# An antibody Fv against a DUF559 domain-containing protein

This site poses a problem of mixed chemistry. Lysines and arginines lie among acidic residues and a few nonpolar side chains, spread over loops and helices, so a binder has to accommodate both kinds of charge while displacing water. The target is a DUF559 domain-containing protein from unclassified Planctomycetota, possibly just one domain of it. All structures and binding outcomes here are computed, not measured.

Target sequence: MIKLLEQYLGSINESIYNKKRPRAEGTELITSVIQTFAKENQFGFEREVFLGLTRKTNDYKGLIDIIIIKPDGTRYAIEIDSSNKKWSLEKLIHAHNIGYVPVWIRWHTKIKIEIPKHINLINLIKGK

Starting Fv: VH: EVQLLESGGDLIQPGGSLRLSCAASGVTFDDYDMSWVRQAPGKGLEWVSIIDDSGDTYYADSVKGRFTISRDNSKNTLYLQMHSLRAEDTAVYYCARESDVFGMDVWGKGTTVTVSS VL: DIVMTQSPSFLSASVGDRVTITCRASQGDLYYVAWYQQKPGKAPKLLIQAVSTLQSGVPSRFSGSGSGTEFTLTISSLQPEDFATYYCQQNLFSPPTFGQGTKVEIK

Co-folded model of the target and the binder:
Amino acid sequence: MIKLLEQYLGSINESIYNKKRPRAEGTELITSVIQTFAKENQFGFEREVFLGLTRKTNDYKGLIDIIIIKPDGTRYAIEIDSSNKKWSLEKLIHAHNIGYVPVWIRWHTKIKIEIPKHINLINLIKGK
Amino acid sequence: EVQLLESGGDLIQPGGSLRLSCAASGVTFDDYDMSWVRQAPGKGLEWVSIIDDSGDTYYADSVKGRFTISRDNSKNTLYLQMHSLRAEDTAVYYCARESDVFGMDVWGKGTTVTVSS
Amino acid sequence: DIVMTQSPSFLSASVGDRVTITCRASQGDLYYVAWYQQKPGKAPKLLIQAVSTLQSGVPSRFSGSGSGTEFTLTISSLQPEDFATYYCQQNLFSPPTFGQGTKVEIK
Repeated sequence: MIKLLEQYLGSINESIYNKKRPRAEGTELITSVIQTFAKENQFGFEREVFLGLTRKTNDYKGLIDIIIIKPDGTRYAIEIDSSNKKWSLEKLIHAHNIGYVPVWIRWHTKIKIEIPKHINLINLIKGK
Repeated sequence: EVQLLESGGDLIQPGGSLRLSCAASGVTFDDYDMSWVRQAPGKGLEWVSIIDDSGDTYYADSVKGRFTISRDNSKNTLYLQMHSLRAEDTAVYYCARESDVFGMDVWGKGTTVTVSS
Repeated sequence: DIVMTQSPSFLSASVGDRVTITCRASQGDLYYVAWYQQKPGKAPKLLIQAVSTLQSGVPSRFSGSGSGTEFTLTISSLQPEDFATYYCQQNLFSPPTFGQGTKVEIK
């Protein structure tokens, strides 16, 4: 799943860095490619999913950006970030602990951290 | 040569309000998460609030609803607006910059808030 | 909230001693544990971030290690300028939390 998704995202890598678009539109382009990927492979696709982690510090429920569900029942939790967001990492670690395969899609800014164990990275950073 | 300098600490009555400021120099302020950390006399460090590079704000339970963190990137300045101050808010307040690996790598000198009748 | 518990809370040592401070977390999988040094009347100073990464300008006698729920700061040969209070911190899970501190004093 992850290698195939990475191939789908590779086709738009230059498109997400279009200077005529706001950064938020780059994230939506990535999301739309993941939706197409799920549809073409007959995977389940859900957005903004609550997996039980409440962020006490700002009273918002921690929503996972995208859930992918394979026909065999394997569930993937995907976060898309343009910077190092520790709260996304917190959500992905929680998702792993309750049986999801965590995936972090990074673009725009460089990764200067060691990736937490079990988190699968898809790196779309230009000039990586 | 990154420097942070807090100001606005004062002696104030319970129920009063204060606004703390933190001026940053030698850094591109916009790219960093910024935090407030406090230390009561003779006590340890307590995280108070953070504002991320996207402007999202987060608070400790002890200050939620009473304190508001904000930033003005054009002035390289971080703020903490405090309302409904209590004796337990008495502390030295530090501003700190968060690194890309979530350490607080630059600290100001601190500003003292004393809440006393 | 993740509770960070330091041991010992107080330590008396001589110049040249090897000093080890332990920080235990109430839950595991902490990847971003930091250590700070604070001298009286001064702001904290970052020594170690991400468990073991030494901050620029910090002497190599300082090192960090650990995994799971247990993390250590080691000073291989204590120097006169190292007498201070040391704090561990986790800053991945909300809210960020500090240990209660370890005061290192001259014997």

Residues are numbered sequentially along each chain, not by an antibody scheme. Each step mutates the reference, meaning the best design so far.

## The heavy-chain loops and their light-chain neighbors

Step 1. With heavy-chain aspartate 30 changed to serine, the binder is predicted to outbind the reference. Neither residue makes steady contact with the target, so the local contacts do not explain the gain. Elsewhere, heavy-chain Val101 replaces Asp100 in packing against target Lys112, and heavy-chain Phe102 reaches target Ile113. This variant becomes the reference.

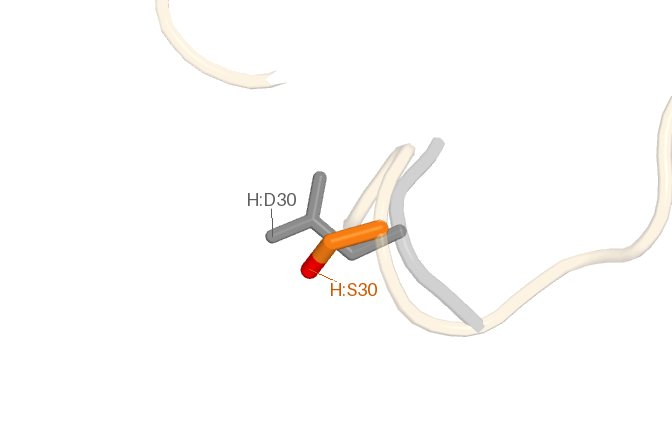
Heavy-chain aspartate 30 to serine, with the old side chain gray and the new one orange; target residues, blue in these close-ups, are too distant to appear here. Here and below, any dashes link polar atoms that lie close in one sampled model; the text goes by what most predictions agree on, which may be fewer bonds.

Step 2. Once heavy-chain tyrosine 59 to leucine and light-chain tyrosine 32 to phenylalanine are introduced, the modelled binder binds about as before. Heavy-chain position 59 bonds to target Thr57 backbone to backbone, which leucine can also do. Light-chain Phe32 still covers target Leu89 and Ile113, but loses Pro116 and the hydrogen bond to the Glu114 backbone, suggesting that these are dispensable here. The reference stays.

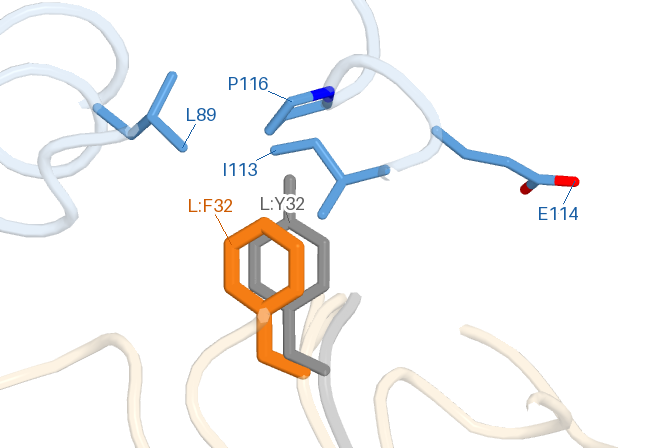
Light-chain tyrosine 32 to phenylalanine, with target Leu89, Ile113, Glu114 and Pro116.

Step 3. Heavy-chain phenylalanine 102 to glutamine with light-chain serine 94 to proline is predicted to be strongly unfavorable, and no reliable complex emerges. In the reference, Phe102 lies against target Asn84, Lys86, Leu89 and Ile113, while Ser94 hydrogen-bonds to target Glu90 through backbone and side chain. Glutamine is polar, and proline has neither a hydroxyl nor a backbone NH, so either could be responsible. Both are dropped.

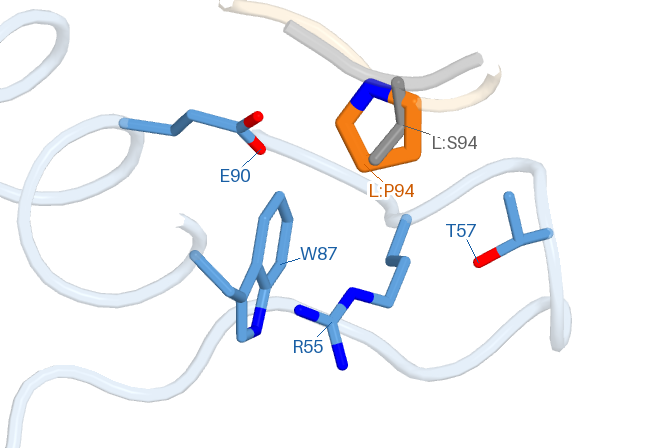
Light-chain serine 94 to proline, with target Arg55, Thr57, Trp87 and Glu90.

Step 4. After heavy-chain threonine 57 to aspartate and tyrosine 58 to glutamine, predicted binding improves greatly. Heavy-chain position 57, which only grazed target Asn58, now hydrogen-bonds to it through the backbone. Gln58 keeps the tyrosine's packing on target Arg55, Thr57 and Asn58, and moves its hydrogen bond from Arg55 to Thr57. An acid and a flexible amide plausibly suit this polar, partly basic loop, though their shares cannot be separated. Both enter the reference.

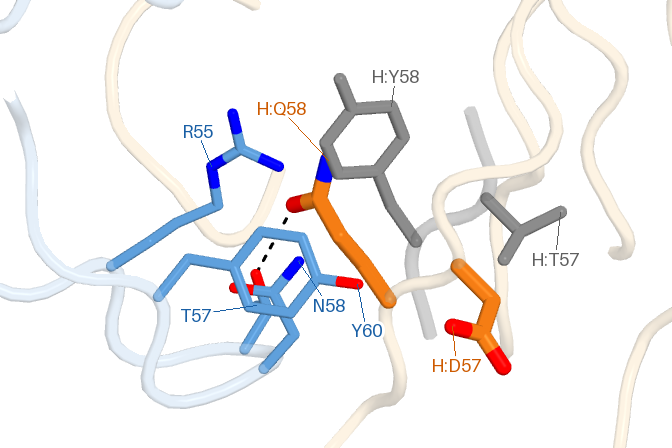
Heavy-chain threonine 57 to aspartate and tyrosine 58 to glutamine, with target Arg55, Thr57, Asn58 and Tyr60.

## The target's Leu89 and Ile113 patch

Step 5. After light-chain tyrosine 32 to arginine and leucine 92 to serine, the binder is expected to hold the target far more loosely than the reference does. Its placement is too uncertain to assign contacts. Arginine would bring charge to the nonpolar patch that Tyr32 covers, while Leu92 only brushed the target helix around Leu89. Neither mutation is kept.

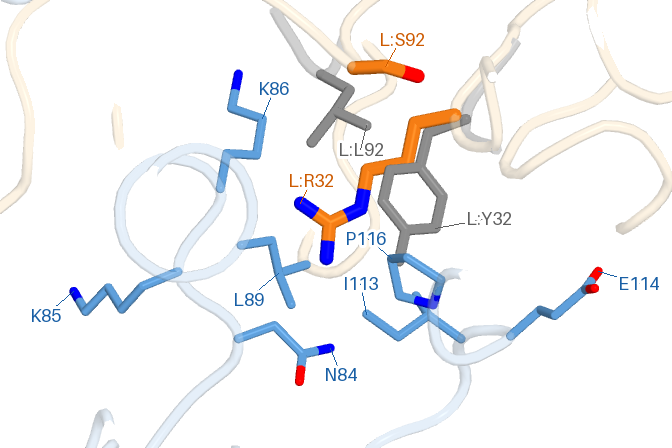
Light-chain tyrosine 32 to arginine and leucine 92 to serine, overlaid on the earlier pose, with target Lys86, Leu89, Ile113, Glu114 and Pro116.

Step 6. The predicted effect on affinity of light-chain tyrosine 32 to leucine is strongly detrimental. Leucine keeps only target Ile113, giving up Leu89, Pro116 and the Glu114 bond. The salt bridge from heavy-chain Asp53 to target Lys85 also disappears. Since phenylalanine was tolerated, a ring seems to help seat this version of the binder. The reference is unchanged.

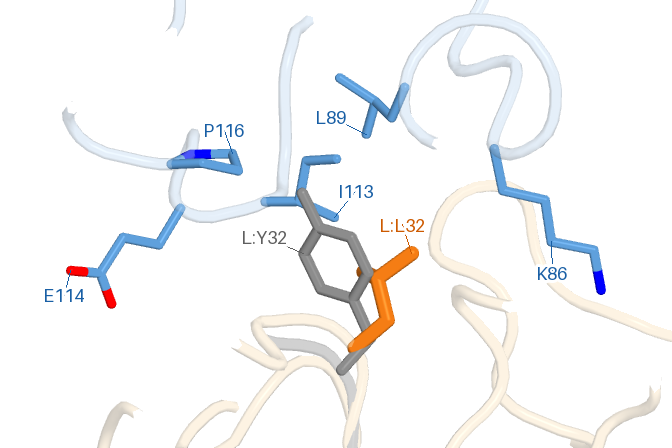
Light-chain tyrosine 32 to leucine, with target Lys86, Leu89, Ile113, Glu114 and Pro116.

Step 7. With heavy-chain phenylalanine 102 changed to valine, the modelled binder falls far short of the reference. Valine loses target Asn84, Lys86 and Leu89 and hardly reaches Ile113. Being nonpolar is apparently not enough without the ring's reach, so Phe102 stays.

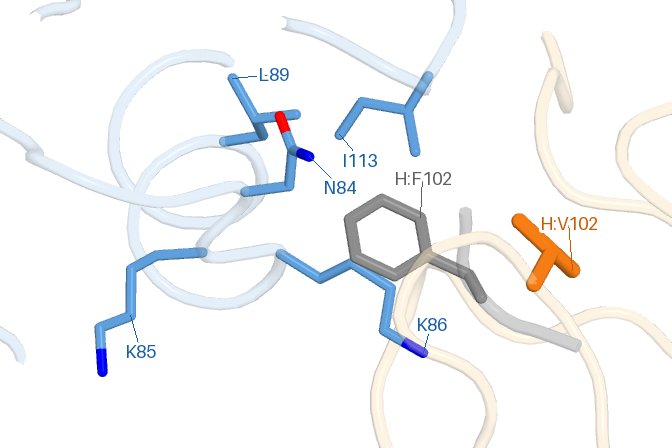
Heavy-chain phenylalanine 102 to valine, with target Asn84, Lys86, Leu89 and Ile113.

## The target's Lys85 and the CDR-L1 edge

Step 8. Once heavy-chain aspartate 53 to glutamate and tyrosine 59 to leucine are made, the binder is predicted to bind much more loosely. Glu53 keeps the salt bridge to target Lys85 and adds one to Arg23, and Leu59 keeps its backbone bond. Farther away, light-chain Tyr31 stops packing on target Lys117. These contacts hardly explain the loss, although the tolerance of Leu59 in step 2 casts suspicion on the longer acid. Both are discarded.

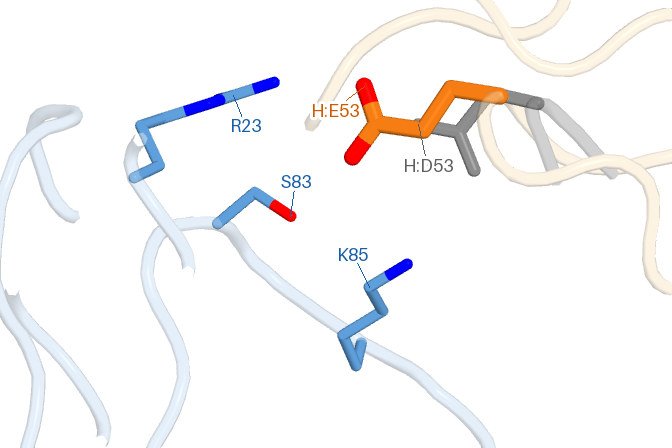
Heavy-chain aspartate 53 to glutamate, with target Arg23, Ser83 and Lys85.

Step 9. Light-chain tyrosine 32 to lysine with phenylalanine 93 to leucine is computed to be very unfavorable, leaving no dependable pose. The pair removes two rings, one from the target's Leu89 patch and one from its Glu90 and Ile93. Positive charge may again be at fault, but the second mutation prevents a firm conclusion. The reference stands.

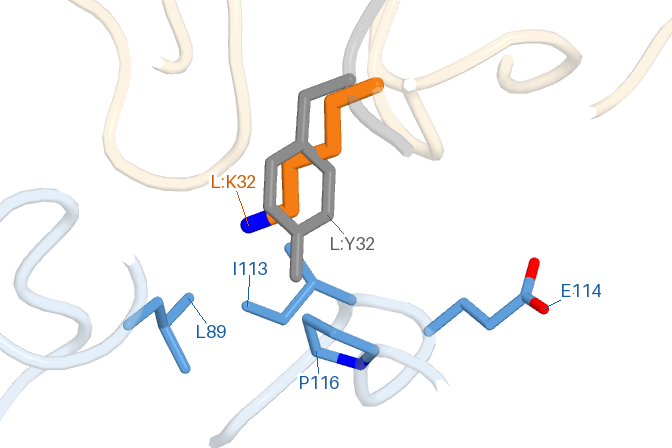
Light-chain tyrosine 32 to lysine, overlaid on the earlier pose, with target Leu89, Ile113, Glu114 and Pro116.

Step 10. After heavy-chain aspartate 57 to asparagine and light-chain tyrosine 31 to phenylalanine, predicted binding deteriorates sharply. Asn57 retains the backbone bond to target Asn58 but has no charge. Phe31 keeps target Pro116, yet loses both the packing and the backbone hydrogen bond that Tyr31 made with target Lys117. Either change could matter, and neither is retained.

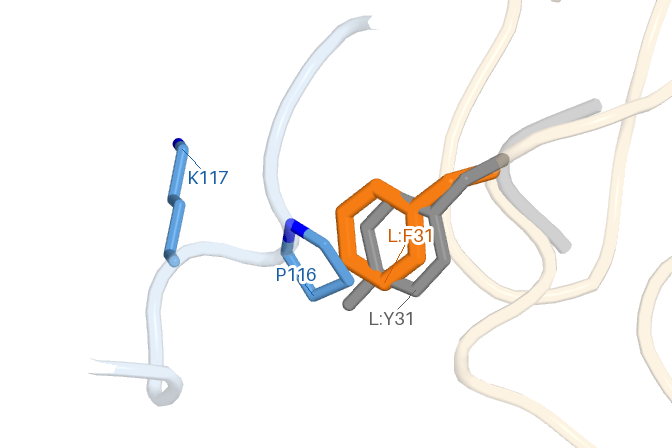
Light-chain tyrosine 31 to phenylalanine, with target Pro116 and Lys117.

Step 11. After light-chain tyrosine 31 to phenylalanine and phenylalanine 93 to tyrosine, the binder is expected to grip far more loosely than the reference. Tyr93 packs on target Glu90 and Ile93 as before, while Phe31 again loses target Lys117. The repeated loss points to the Tyr31 hydroxyl, although neither step isolates it. Both are set aside.

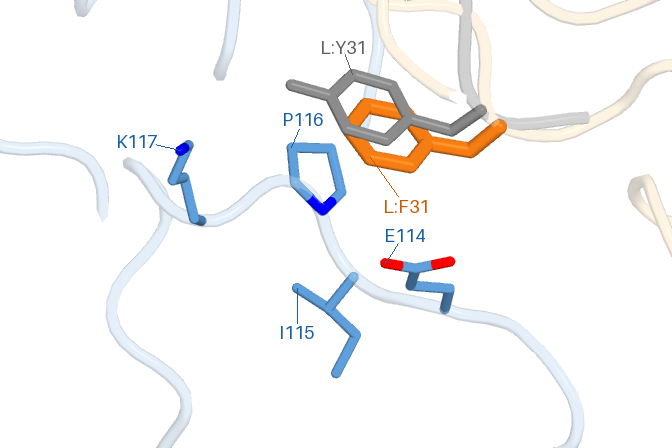
Light-chain tyrosine 31 to phenylalanine, with target Glu114, Ile115, Pro116 and Lys117.

Step 12. The modelled effect on affinity of light-chain tyrosine 31 to histidine with tyrosine 32 to asparagine is severely detrimental. No trustworthy pose is found. The smaller, more polar pair probably cannot replace the tyrosines' cover over target Leu89, Ile113 and Pro116 or their bonds to its backbone. The reference is kept.

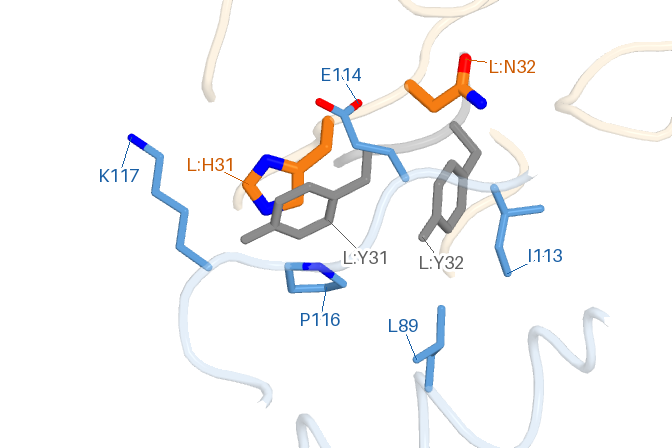
Light-chain tyrosine 31 to histidine and tyrosine 32 to asparagine, with target Leu89, Ile113, Glu114, Pro116 and Lys117.

## CDR-L3 and the target's Arg55 and Lys86

Step 13. With light-chain proline 95 changed to isoleucine, the binder is predicted to underperform the reference by a wide margin and has no convincing pose. Pro95 rests against only target Thr57, so its larger role may be to hold CDR-L3 in shape. It remains in place.

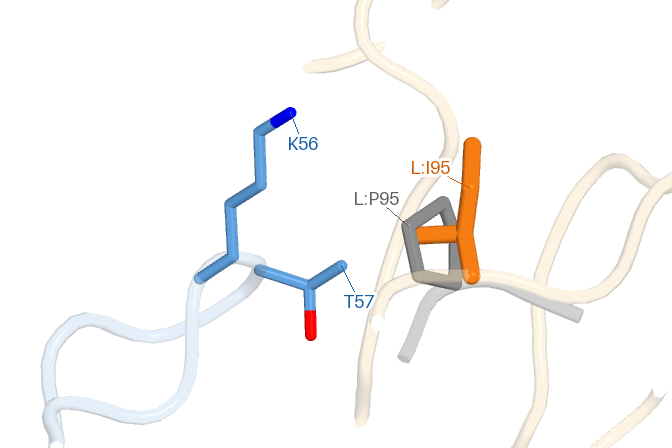
Light-chain proline 95 to isoleucine, with target Lys56 and Thr57.

Step 14. Once light-chain tyrosine 32 to leucine and serine 94 to glutamate are combined, the modelled binder binds more tightly. Leu32 makes only marginal contact with target Ile113. Glu94 exchanges the serine's hydrogen bond to target Glu90 for a salt bridge with target Arg55, despite sitting near Glu90's like charge. Heavy-chain Asp52 gains a salt bridge to target Lys85 and Asp53 gains target Arg23 and Ser83, while heavy-chain Gln58 leaves target Asn58.

Leu32 alone was costly on the same reference in step 6, so the recovery traces to Glu94. Its new bridge may anchor a shifted fit that depends less on the ring at position 32. Both mutations enter the reference.

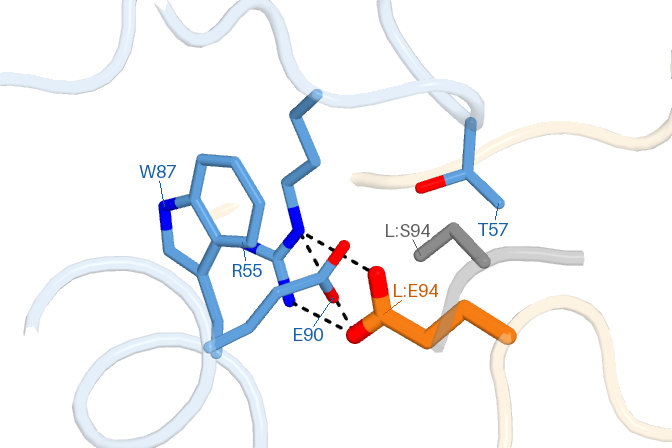
Light-chain serine 94 to glutamate, with target Arg55, Thr57, Trp87 and Glu90.

Step 15. Light-chain asparagine 91 to arginine is predicted to be highly unfavorable. The backbone bond to target Lys86 survives, but the side-chain bond is lost, and heavy-chain Asp53 and Ser54 lose hydrogen bonds to target Ser83 and Lys85. Arginine's side chain cannot accept a hydrogen bond from lysine and probably repels it. Asn91 stays.

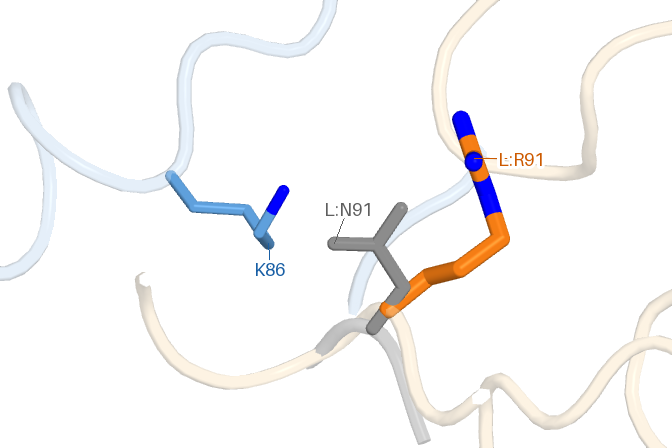
Light-chain asparagine 91 to arginine, with target Lys86.

## CDR-H3 and CDR-H2

Step 16. After heavy-chain phenylalanine 102 to leucine, computed binding deteriorates. Leucine still lies against target Lys86 but misses Asn84 and Ile113. As with valine, an aliphatic side chain seems unable to span the surface that the ring covers. The mutation is dropped.

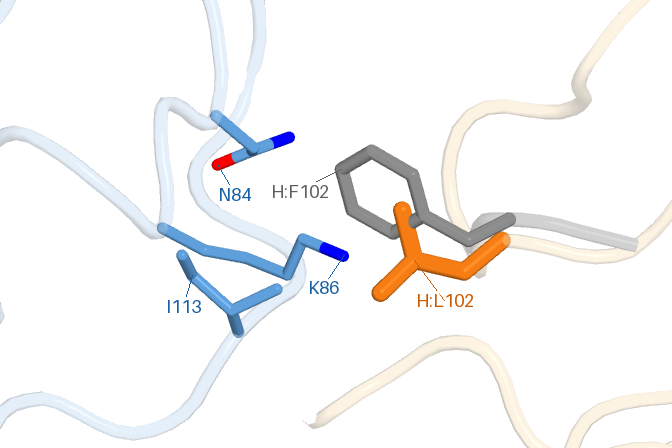
Heavy-chain phenylalanine 102 to leucine, with target Asn84, Lys86 and Ile113.

Step 17. After heavy-chain serine 54 to tryptophan and aspartate 100 to leucine, the binder is expected to hold on far more loosely than the reference, and cannot be placed reliably. Ser54 hydrogen-bonded to target Lys85, and Asp100 formed a salt bridge with target Lys112. Both lysines would now face nonpolar bulk, so either change could explain the loss. Neither is kept.

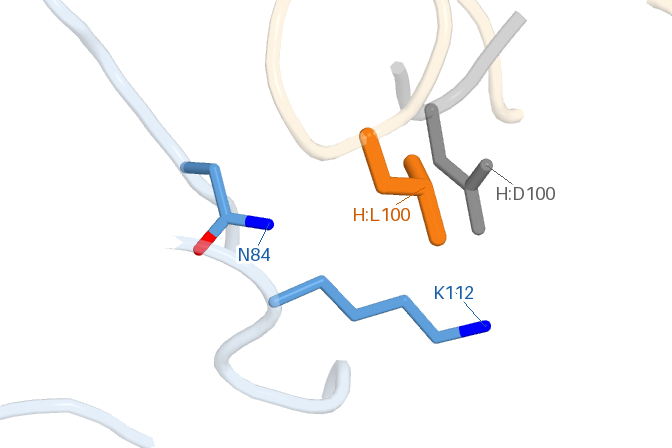
Heavy-chain aspartate 100 to leucine, with target Asn84 and Lys112.

## What the target wants from a binder

The best design comes from step 14 and carries heavy-chain Ser30, Asp57 and Gln58 with light-chain Leu32 and Glu94. It is predicted to bind far better than the starting Fv, and its interface is modelled with confidence.

Final Fv: VH: EVQLLESGGDLIQPGGSLRLSCAASGVTFSDYDMSWVRQAPGKGLEWVSIIDDSGDDQYADSVKGRFTISRDNSKNTLYLQMHSLRAEDTAVYYCARESDVFGMDVWGKGTTVTVSS VL: DIVMTQSPSFLSASVGDRVTITCRASQGDLYLVAWYQQKPGKAPKLLIQAVSTLQSGVPSRFSGSGSGTEFTLTISSLQPEDFATYYCQQNLFEPPTFGQGTKVEIK

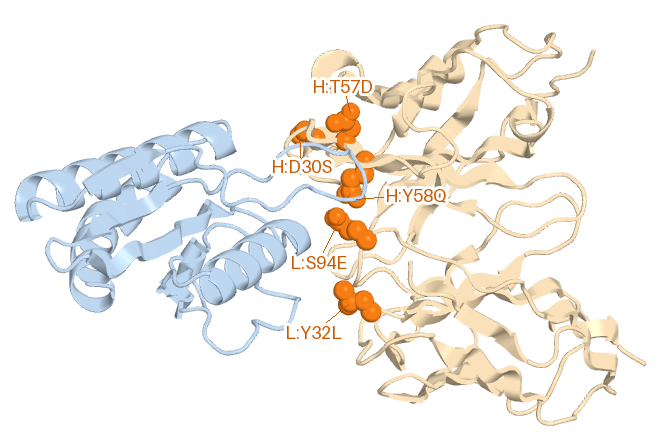
The final complex, with the target pale blue, the binder pale orange and the side chains that differ from the start as orange spheres.

The predictions favor acids and small polar groups opposite the target's basic residues. Heavy-chain Asp52, Asp53 and Ser54 gather around target Lys85, and heavy-chain Asp100 pairs with target Lys112. Light-chain Asn91 bonds to target Lys86, and light-chain Glu94 pairs with target Arg55. Along the target's Thr57 loop, the favored arrangement has heavy-chain Asp57 and Gln58, a backbone bond from heavy-chain position 59, and light-chain Pro95.

The predictions also favor phenylalanine at heavy-chain position 102, spanning target Lys86 and Ile113, and tyrosine at light-chain position 31, which bonds to the target's Glu114 backbone in the final design. Light-chain position 32 does well with a ring, and with leucine only alongside Glu94. The changes to avoid are smaller side chains at heavy-chain 102, loss of light-chain Pro95 and positive charge at light-chain 91. On the weaker evidence of paired mutations, the same goes for positive charge at light-chain 32, a longer acid at heavy-chain 53 and nonpolar replacements for the lysines' polar partners.